# Reading a minibinder interface on a SprT metalloprotease

A tyrosine projects from a loop of our target, offering a ring to pack against and a hydroxyl for hydrogen bonding. The target is a SprT family zinc-dependent metalloprotease from Nitrospirota, and the binder is a helical miniprotein of 91 residues. All structures and outcomes here are computer predictions, not measurements.

Target: MTGPSPGLPSVERLQALWRELNGRYFRDALPPVEVIWSRRLTASAGLFVSRVGPRAKTQRGTDTRPEHRMIRLSLPLLQQLSERSQYVEQETLSTLAHEMIHQWQFDVLKRRPNHGPDFLRKMTEMNRGGFLGVTIYHSLGKEAQAFAKYVWQCQRCGRAYERQKRTIRPSHHRCGTCYGALREVLADGKSHRSNVQSVRTENRAPRQTIQMKLDF

Starting binder: MSEEERIKKELFEAFYDEWLRMYEEFKSIRDVVYGPDLRERFRALREAVERKIRELIEFYKQAPPSLRFGVYSLIKQYKALLEEIREAEEQ

Predicted structure:
Amino acid sequence: MTGPSPGLPSVERLQALWRELNGRYFRDALPPVEVIWSRRLTASAGLFVSRVGPRAKTQRGTDTRPEHRMIRLSLPLLQQLSERSQYVEQETLSTLAHEMIHQWQFDVLKRRPNHGPDFLRKMTEMNRGGFLGVTIYHSLGKEAQAFAKYVWQCQRCGRAYERQKRTIRPSHHRCGTCYGALREVLADGKSHRSNVQSVRTENRAPRQTIQMKLDF
Amino acid sequence: MSEEERIKKELFEAFYDEWLRMYEEFKSIRDVVYGPDLRERFRALREAVERKIRELIEFYKQAPPSLRFGVYSLIKQYKALLEEIREAEEQ
């Protein structure tokens, strides 16, 4: 079967790889999912999406229909990676495996997908063989942009602290400049009105420069 | 134990488990906003991560082909953590 470009597997091959990984690392517990290449996905290398909640039911029990669950792999990002890496097949498989951990969190653990302790433990389990390289870092080239930022402001000196995640807790943290109390404030009002509703990973990679070959 | 199995065990115990420990340490430091101790903790962690990257690059040169991607991917994971630490130091 011919993939969407040189070095990238076909959808049929991706589905076969999904089944192999499900057996090897998830004891075949993951329900069926549609695995596709996405020309539009550019915010991350992959994405697990469900049209129904993890506890949704049909008249026959829990809704496990494959058309209600999707793993999308970014065609543009993995094509770009293939130009910079001799490991494009392994990177593609590792990206698929990453989204399968999110599927596991969602469909088996019945939790919102994230990169918490259960993700990290499964990731290290899968990486132990040395042929997968699952990572929480999915930026492949250009850095993804957050639509919402969290901002805290020092009530004494006015210094602003911006983060991509809500990591500052005013009950535990003080201003680094003047030791003043911090207060969460609204981010830029223009950016704040943008709402996105999807099951997303917290896969926000730092800025990385990848040169030709194995430039570390 | 075969040579490859010994290398896998060393890779997991020396580098994958250590990455997880360093990542969790980074997250715990990131929750703290004030104090001269904060900057020193980030610096110490950054230098420890930098040392691990150098060790991994040397390990990569000797890794059997079957494990080379795993080591390559781990180097990238350490470098990504390094960049997160550097960004936190600048804020």

That tyrosine is Y137. Residues numbered above 91 always belong to the target; lower numbers are the binder's unless marked otherwise. Initially, binder helix 1 lies against the target helix bearing L120, M123, T124 and N127. Helix 3 follows the loop from G133 to Y137 and also meets the target's Y87, Q90 and E91. Each mutant is built on, and compared with, the best design so far, called the reference.

1. On this prediction, S73L/E87D would make binding weaker. Both sites lie in helix 3. S73 hydrogen-bonds to the backbone of G133, whereas leucine can only rest against it. D87 gains a salt bridge to R163, but the binder shifts and F69 loses L132 and G133. Leucine may be too bulky so near the loop.

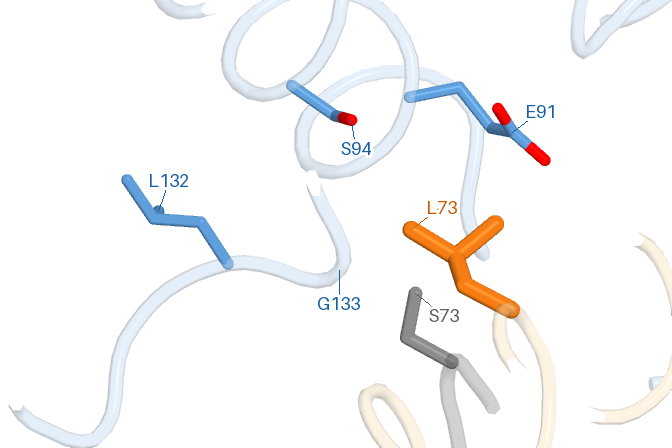
S73L near target E91, S94, L132 and G133, with the old side chain gray, the new one orange and target residues blue. Dashes in these pictures mark polar contacts in a single prediction; the text follows the consensus of the predictions, so the two can differ.

2. Swapping in F69A/E83P is expected to leave a weaker binder. The F69 ring, in helix 3, spans the target's Y87, Q90, E91, L132 and G133; alanine reaches only the first two. Proline may also distort the helix, and E84 loses its hold on Y137. Either substitution could be responsible.

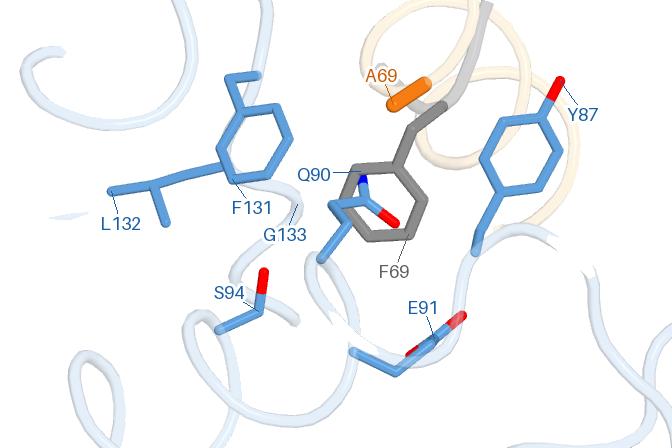
F69A beside target Y87, Q90, E91, L132 and G133.

3. For E87R/E90A, the computed verdict is beneficial. Neither position, at the end of helix 3, makes a lasting target contact before or after. The binder shifts, bringing F12 against G130 and Y16 against M123, but the contacts do not explain how the substitutions help. This mutant becomes the reference.

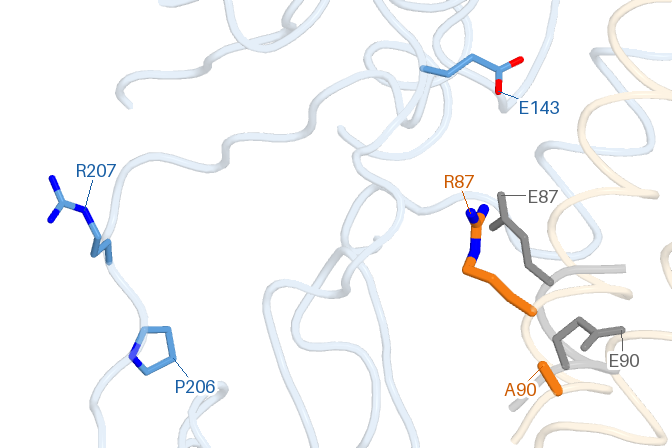
E87R/E90A with target E143, P206 and R207.

4. With F12Y/Y16I/Q77D, the modelled hold on the target is tighter. In helix 1, the new hydroxyl of Y12 hydrogen-bonds to R128. I16 gives up tyrosine's hydrogen bond to N127 and its contact with M123, lying instead against T124, N127 and R128. In helix 3, D77 preserves the hydrogen bond to T135 and packs against Y137. We cannot divide the credit, and all three carry forward.

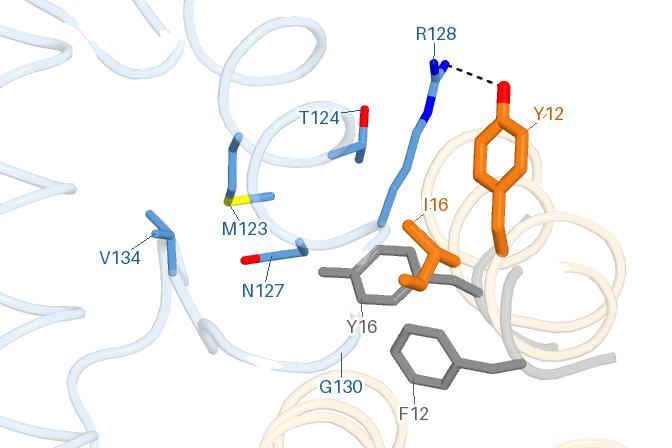
F12Y/Y16I against target M123, T124, N127 and R128.

5. F69Y/Y72F has an essentially neutral influence on predicted binding. Y69 retains all of phenylalanine's partners and adds a hydrogen bond to target E91. F72 stays on target Y87 but loses L214. Keeping both rings may be what matters, or a gain and a loss may cancel. The reference stands.

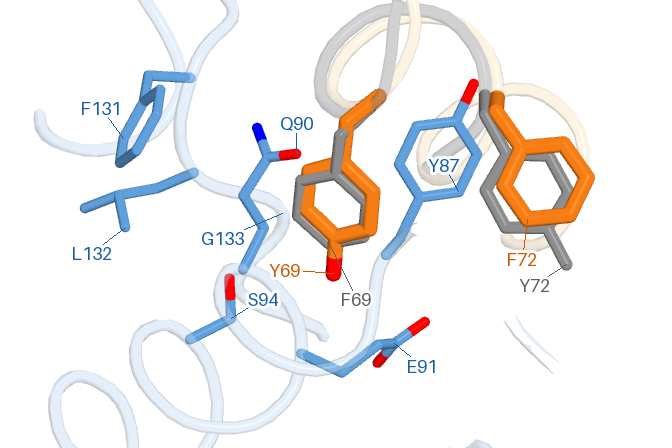
F69Y/Y72F among target Y87, Q90, E91 and L132.

6. On this prediction, W19F/K27L would make binding much weaker. In helix 1, the broad indole of W19 covers M123, I136 and Y137, while phenylalanine reaches only I136. Position 27 has no stable target contact in either form, so the smaller ring is the likelier cause.

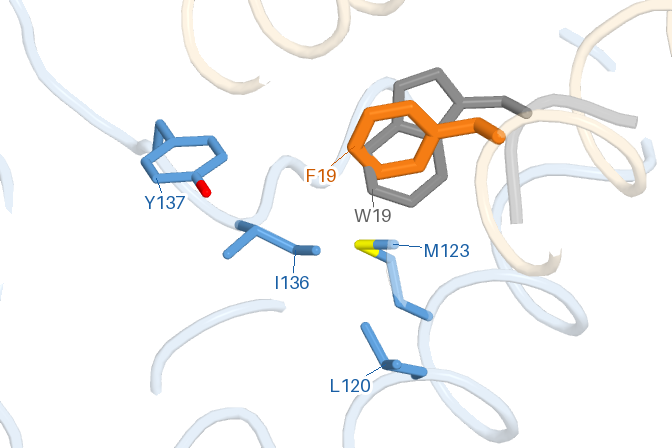
W19F beside target L120, M123, I136 and Y137.

7. Swapping in L20Y/E84D is predicted to leave a far weaker binder. In the reference, L20 of helix 1 sits against L120 and T124, and E84 hydrogen-bonds to Y137. The mutant cannot be placed reliably, so its contacts are unknown. Tyrosine may crowd the space that leucine fills, though this pair alone cannot establish that.

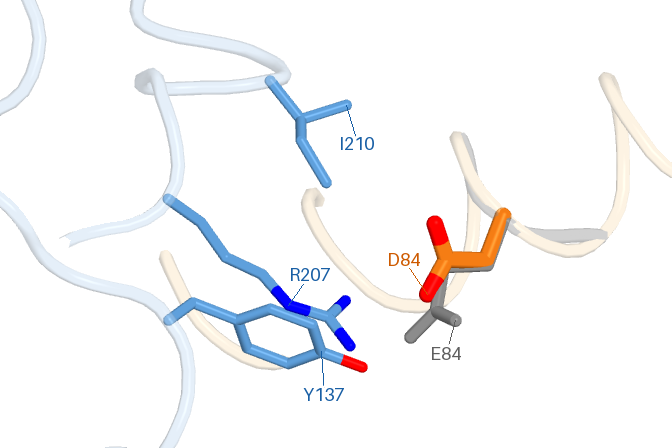
E84D overlaid on the reference pose, near target Y137, R207 and I210.

8. For K79Q/E83A/E84Y, the computed verdict is detrimental. Positions 79 and 83 of helix 3 have no persistent contacts to lose. E84, however, both packs against Y137 and hydrogen-bonds to it, whereas Y84 merely grazes E143. Losing the carboxylate beside Y137 is a plausible cause.

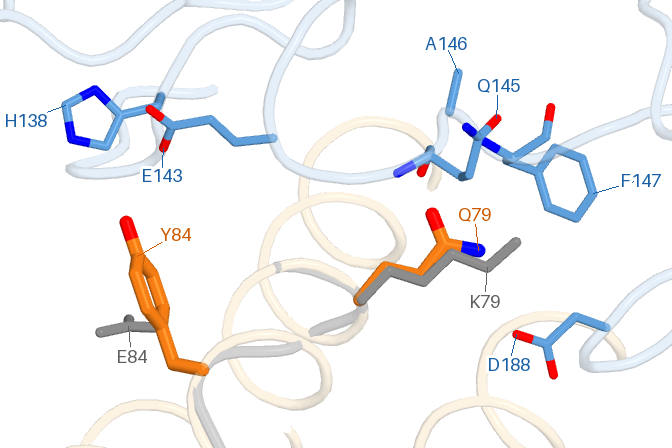
K79Q/E84Y near target H138, E143 and F147, with the old binder overlaid on the new pose.

9. With F69M/G70A, the modelled hold is much looser, and no dependable pose emerges. Methionine replaces a flat ring with a flexible chain. G70 lies close enough to G130 for a hydrogen bond between backbones, so even an added methyl might intrude. The two effects cannot be separated.

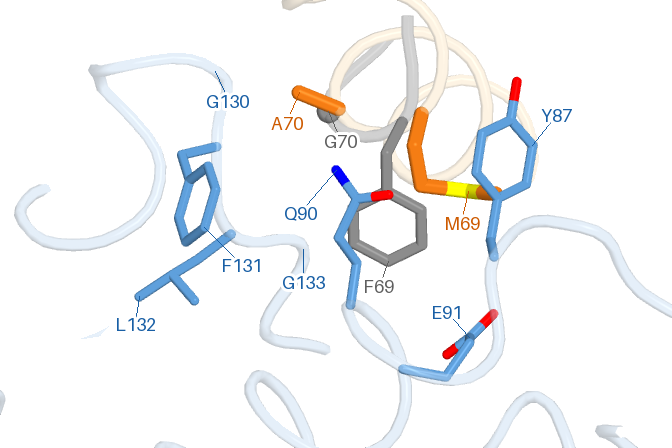
F69M/G70A overlaid on the reference pose, near target Y87, Q90, G130 and G133.

10. F69L/Y72V strongly disfavors binding in the prediction, again leaving the pose uncertain. Both rings that lean on target Y87 give way to smaller aliphatic groups. Greasiness alone seems insufficient here, although valine's poor fit to helices could also contribute.

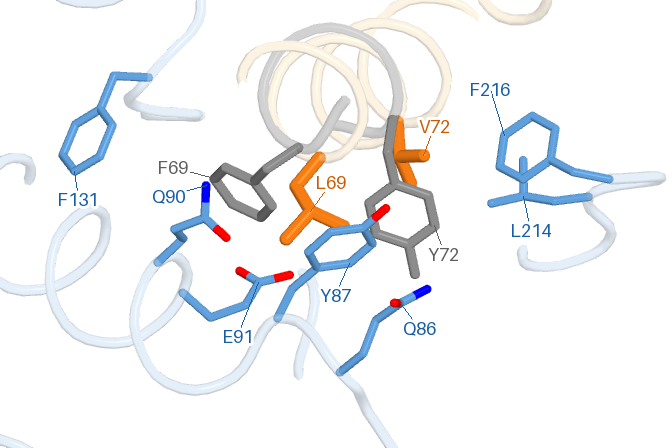
F69L/Y72V overlaid on the reference pose, near target Y87, Q90, E91 and L214.

11. On this prediction, L67S/F69N/E83D would make binding far weaker. No credible complex is available to inspect. In the reference, L67 touches G130 and F69 covers the neighboring patch, while E83 has no regular partner. Two small polar side chains probably strip the start of helix 3 of its packing surface.

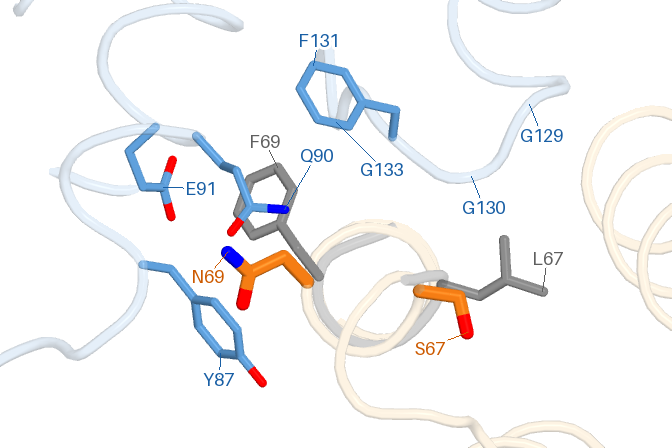
L67S/F69N overlaid on the reference pose, near target Y87, Q90, G130 and G133.

12. Swapping in K8E/F69A/Y72W is expected to leave a much weaker binder. It docks differently: E8 in helix 1 forms a salt bridge with R128, which lysine only brushed, but A69 touches just G130 and W72 finds no lasting partner. Once more, loss of the ring at 69 accompanies a poorer result.

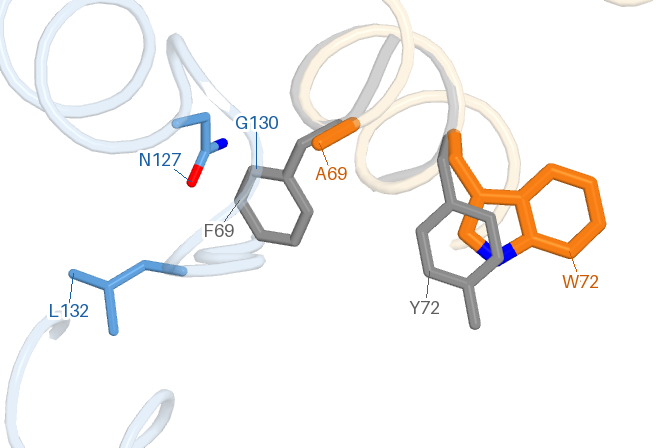
F69A/Y72W near target N127, G130 and L132, with the old binder overlaid on the new pose.

13. For K9L/A80G, the computed verdict is beneficial. L9 in helix 1 packs against G129, where lysine had no stable contact, while G80 has less contact with Y137 than alanine did. The binder resettles: Y12 now hydrogen-bonds to the N127 backbone and E13 meets R128, while G70 and S73 lose their hydrogen bonds to the loop. Better seating of helix 1 may explain the gain, though neither substitution is tested alone. Both enter the reference.

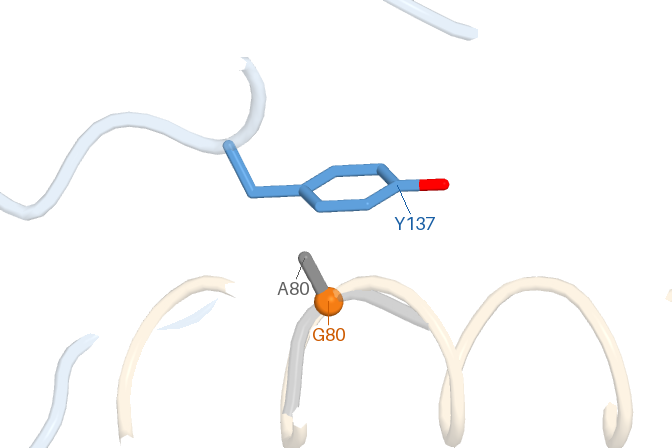
A80G beside target Y137, with the old binder overlaid on the new pose.

14. With S73A/K76R, the modelled hold is neither tighter nor looser. Serine, already without its hydrogen bond, rests on G133 just as alanine does. R76 keeps lysine's salt bridge to target E91 and hydrogen bond to S139; its extra contacts with Y137 and H138 bring no evident benefit. The reference stands.

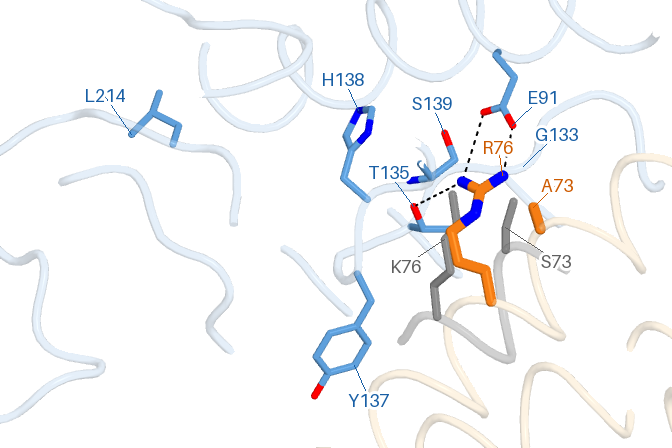
S73A/K76R with target E91, G133, Y137, H138 and S139.

15. E83Q/E84D/R86I has little influence on predicted binding and is not kept. Q83 forfeits the salt bridge that E83 now makes with R159, and position 86 stays out of contact. D84 still hydrogen-bonds to Y137 and packs against it. The shorter acid is therefore tolerated here, pointing suspicion at L20Y in mutant 7.

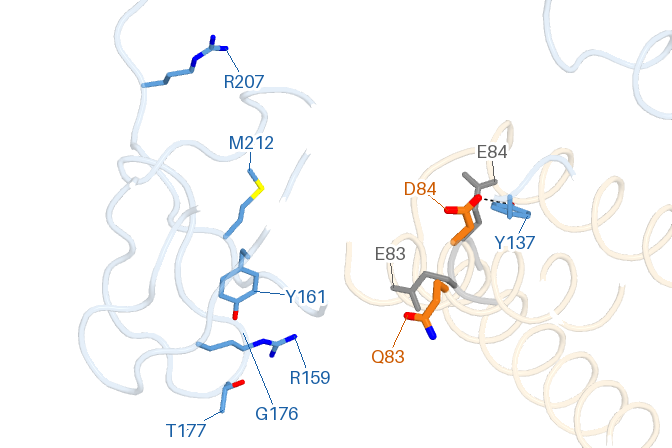
E83Q/E84D near target Y137, R159 and Y161.

16. On this prediction, R30G/E83Q would leave binding about the same. Position 30 in helix 1 makes no stable contact either way, and the R159 salt bridge again disappears without apparent cost, suggesting that it contributes little. The reference stands.

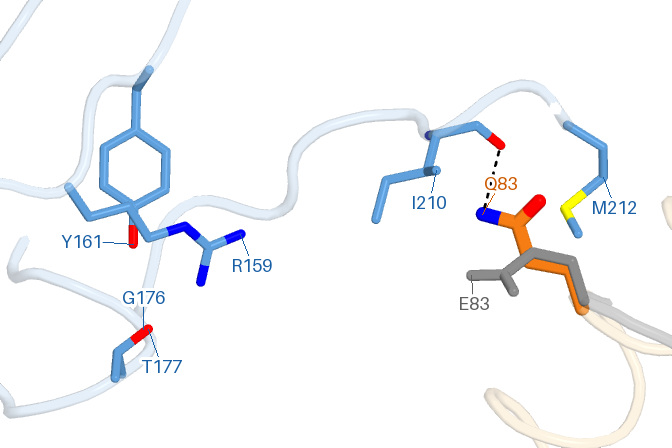
E83Q near target R159, Y161 and T177.

The best design overall is mutant 13, which carries K9L/F12Y/Y16I/Q77D/A80G/E87R/E90A. Its interface is modelled with confidence, and it is predicted to bind far better than the starting design.

Final binder: MSEEERIKLELYEAFIDEWLRMYEEFKSIRDVVYGPDLRERFRALREAVERKIRELIEFYKQAPPSLRFGVYSLIKDYKGLLEEIRRAEAQ

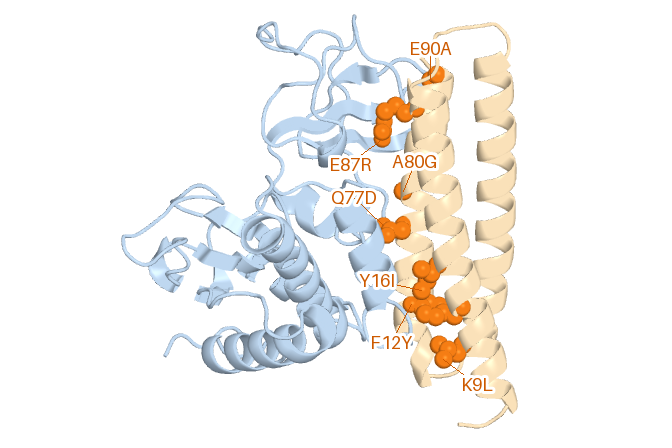
The final complex, with the target pale blue, the binder pale orange and side chains that differ from the start as orange spheres.

What does this target want? The predictions favor two aromatic anchors: phenylalanine or tyrosine at 69, against the target's Y87, Q90 and E91, and tryptophan at 19, across M123, I136 and Y137. Around them, they favor a ring at 72, leucine at 20, and the combination of L9, Y12 and I16 along the stretch from T124 to G130. Helix 3 does well with a small residue at 73, a positive one at 76 for target E91, and acids at 77 and 84 beside Y137. The charge at 83 appears dispensable.

The predictions argue against a nonaromatic residue at 69, a smaller ring at 19, and added bulk at 20, 73 or 84. Each of these lessons is an inference from substitutions made in combination.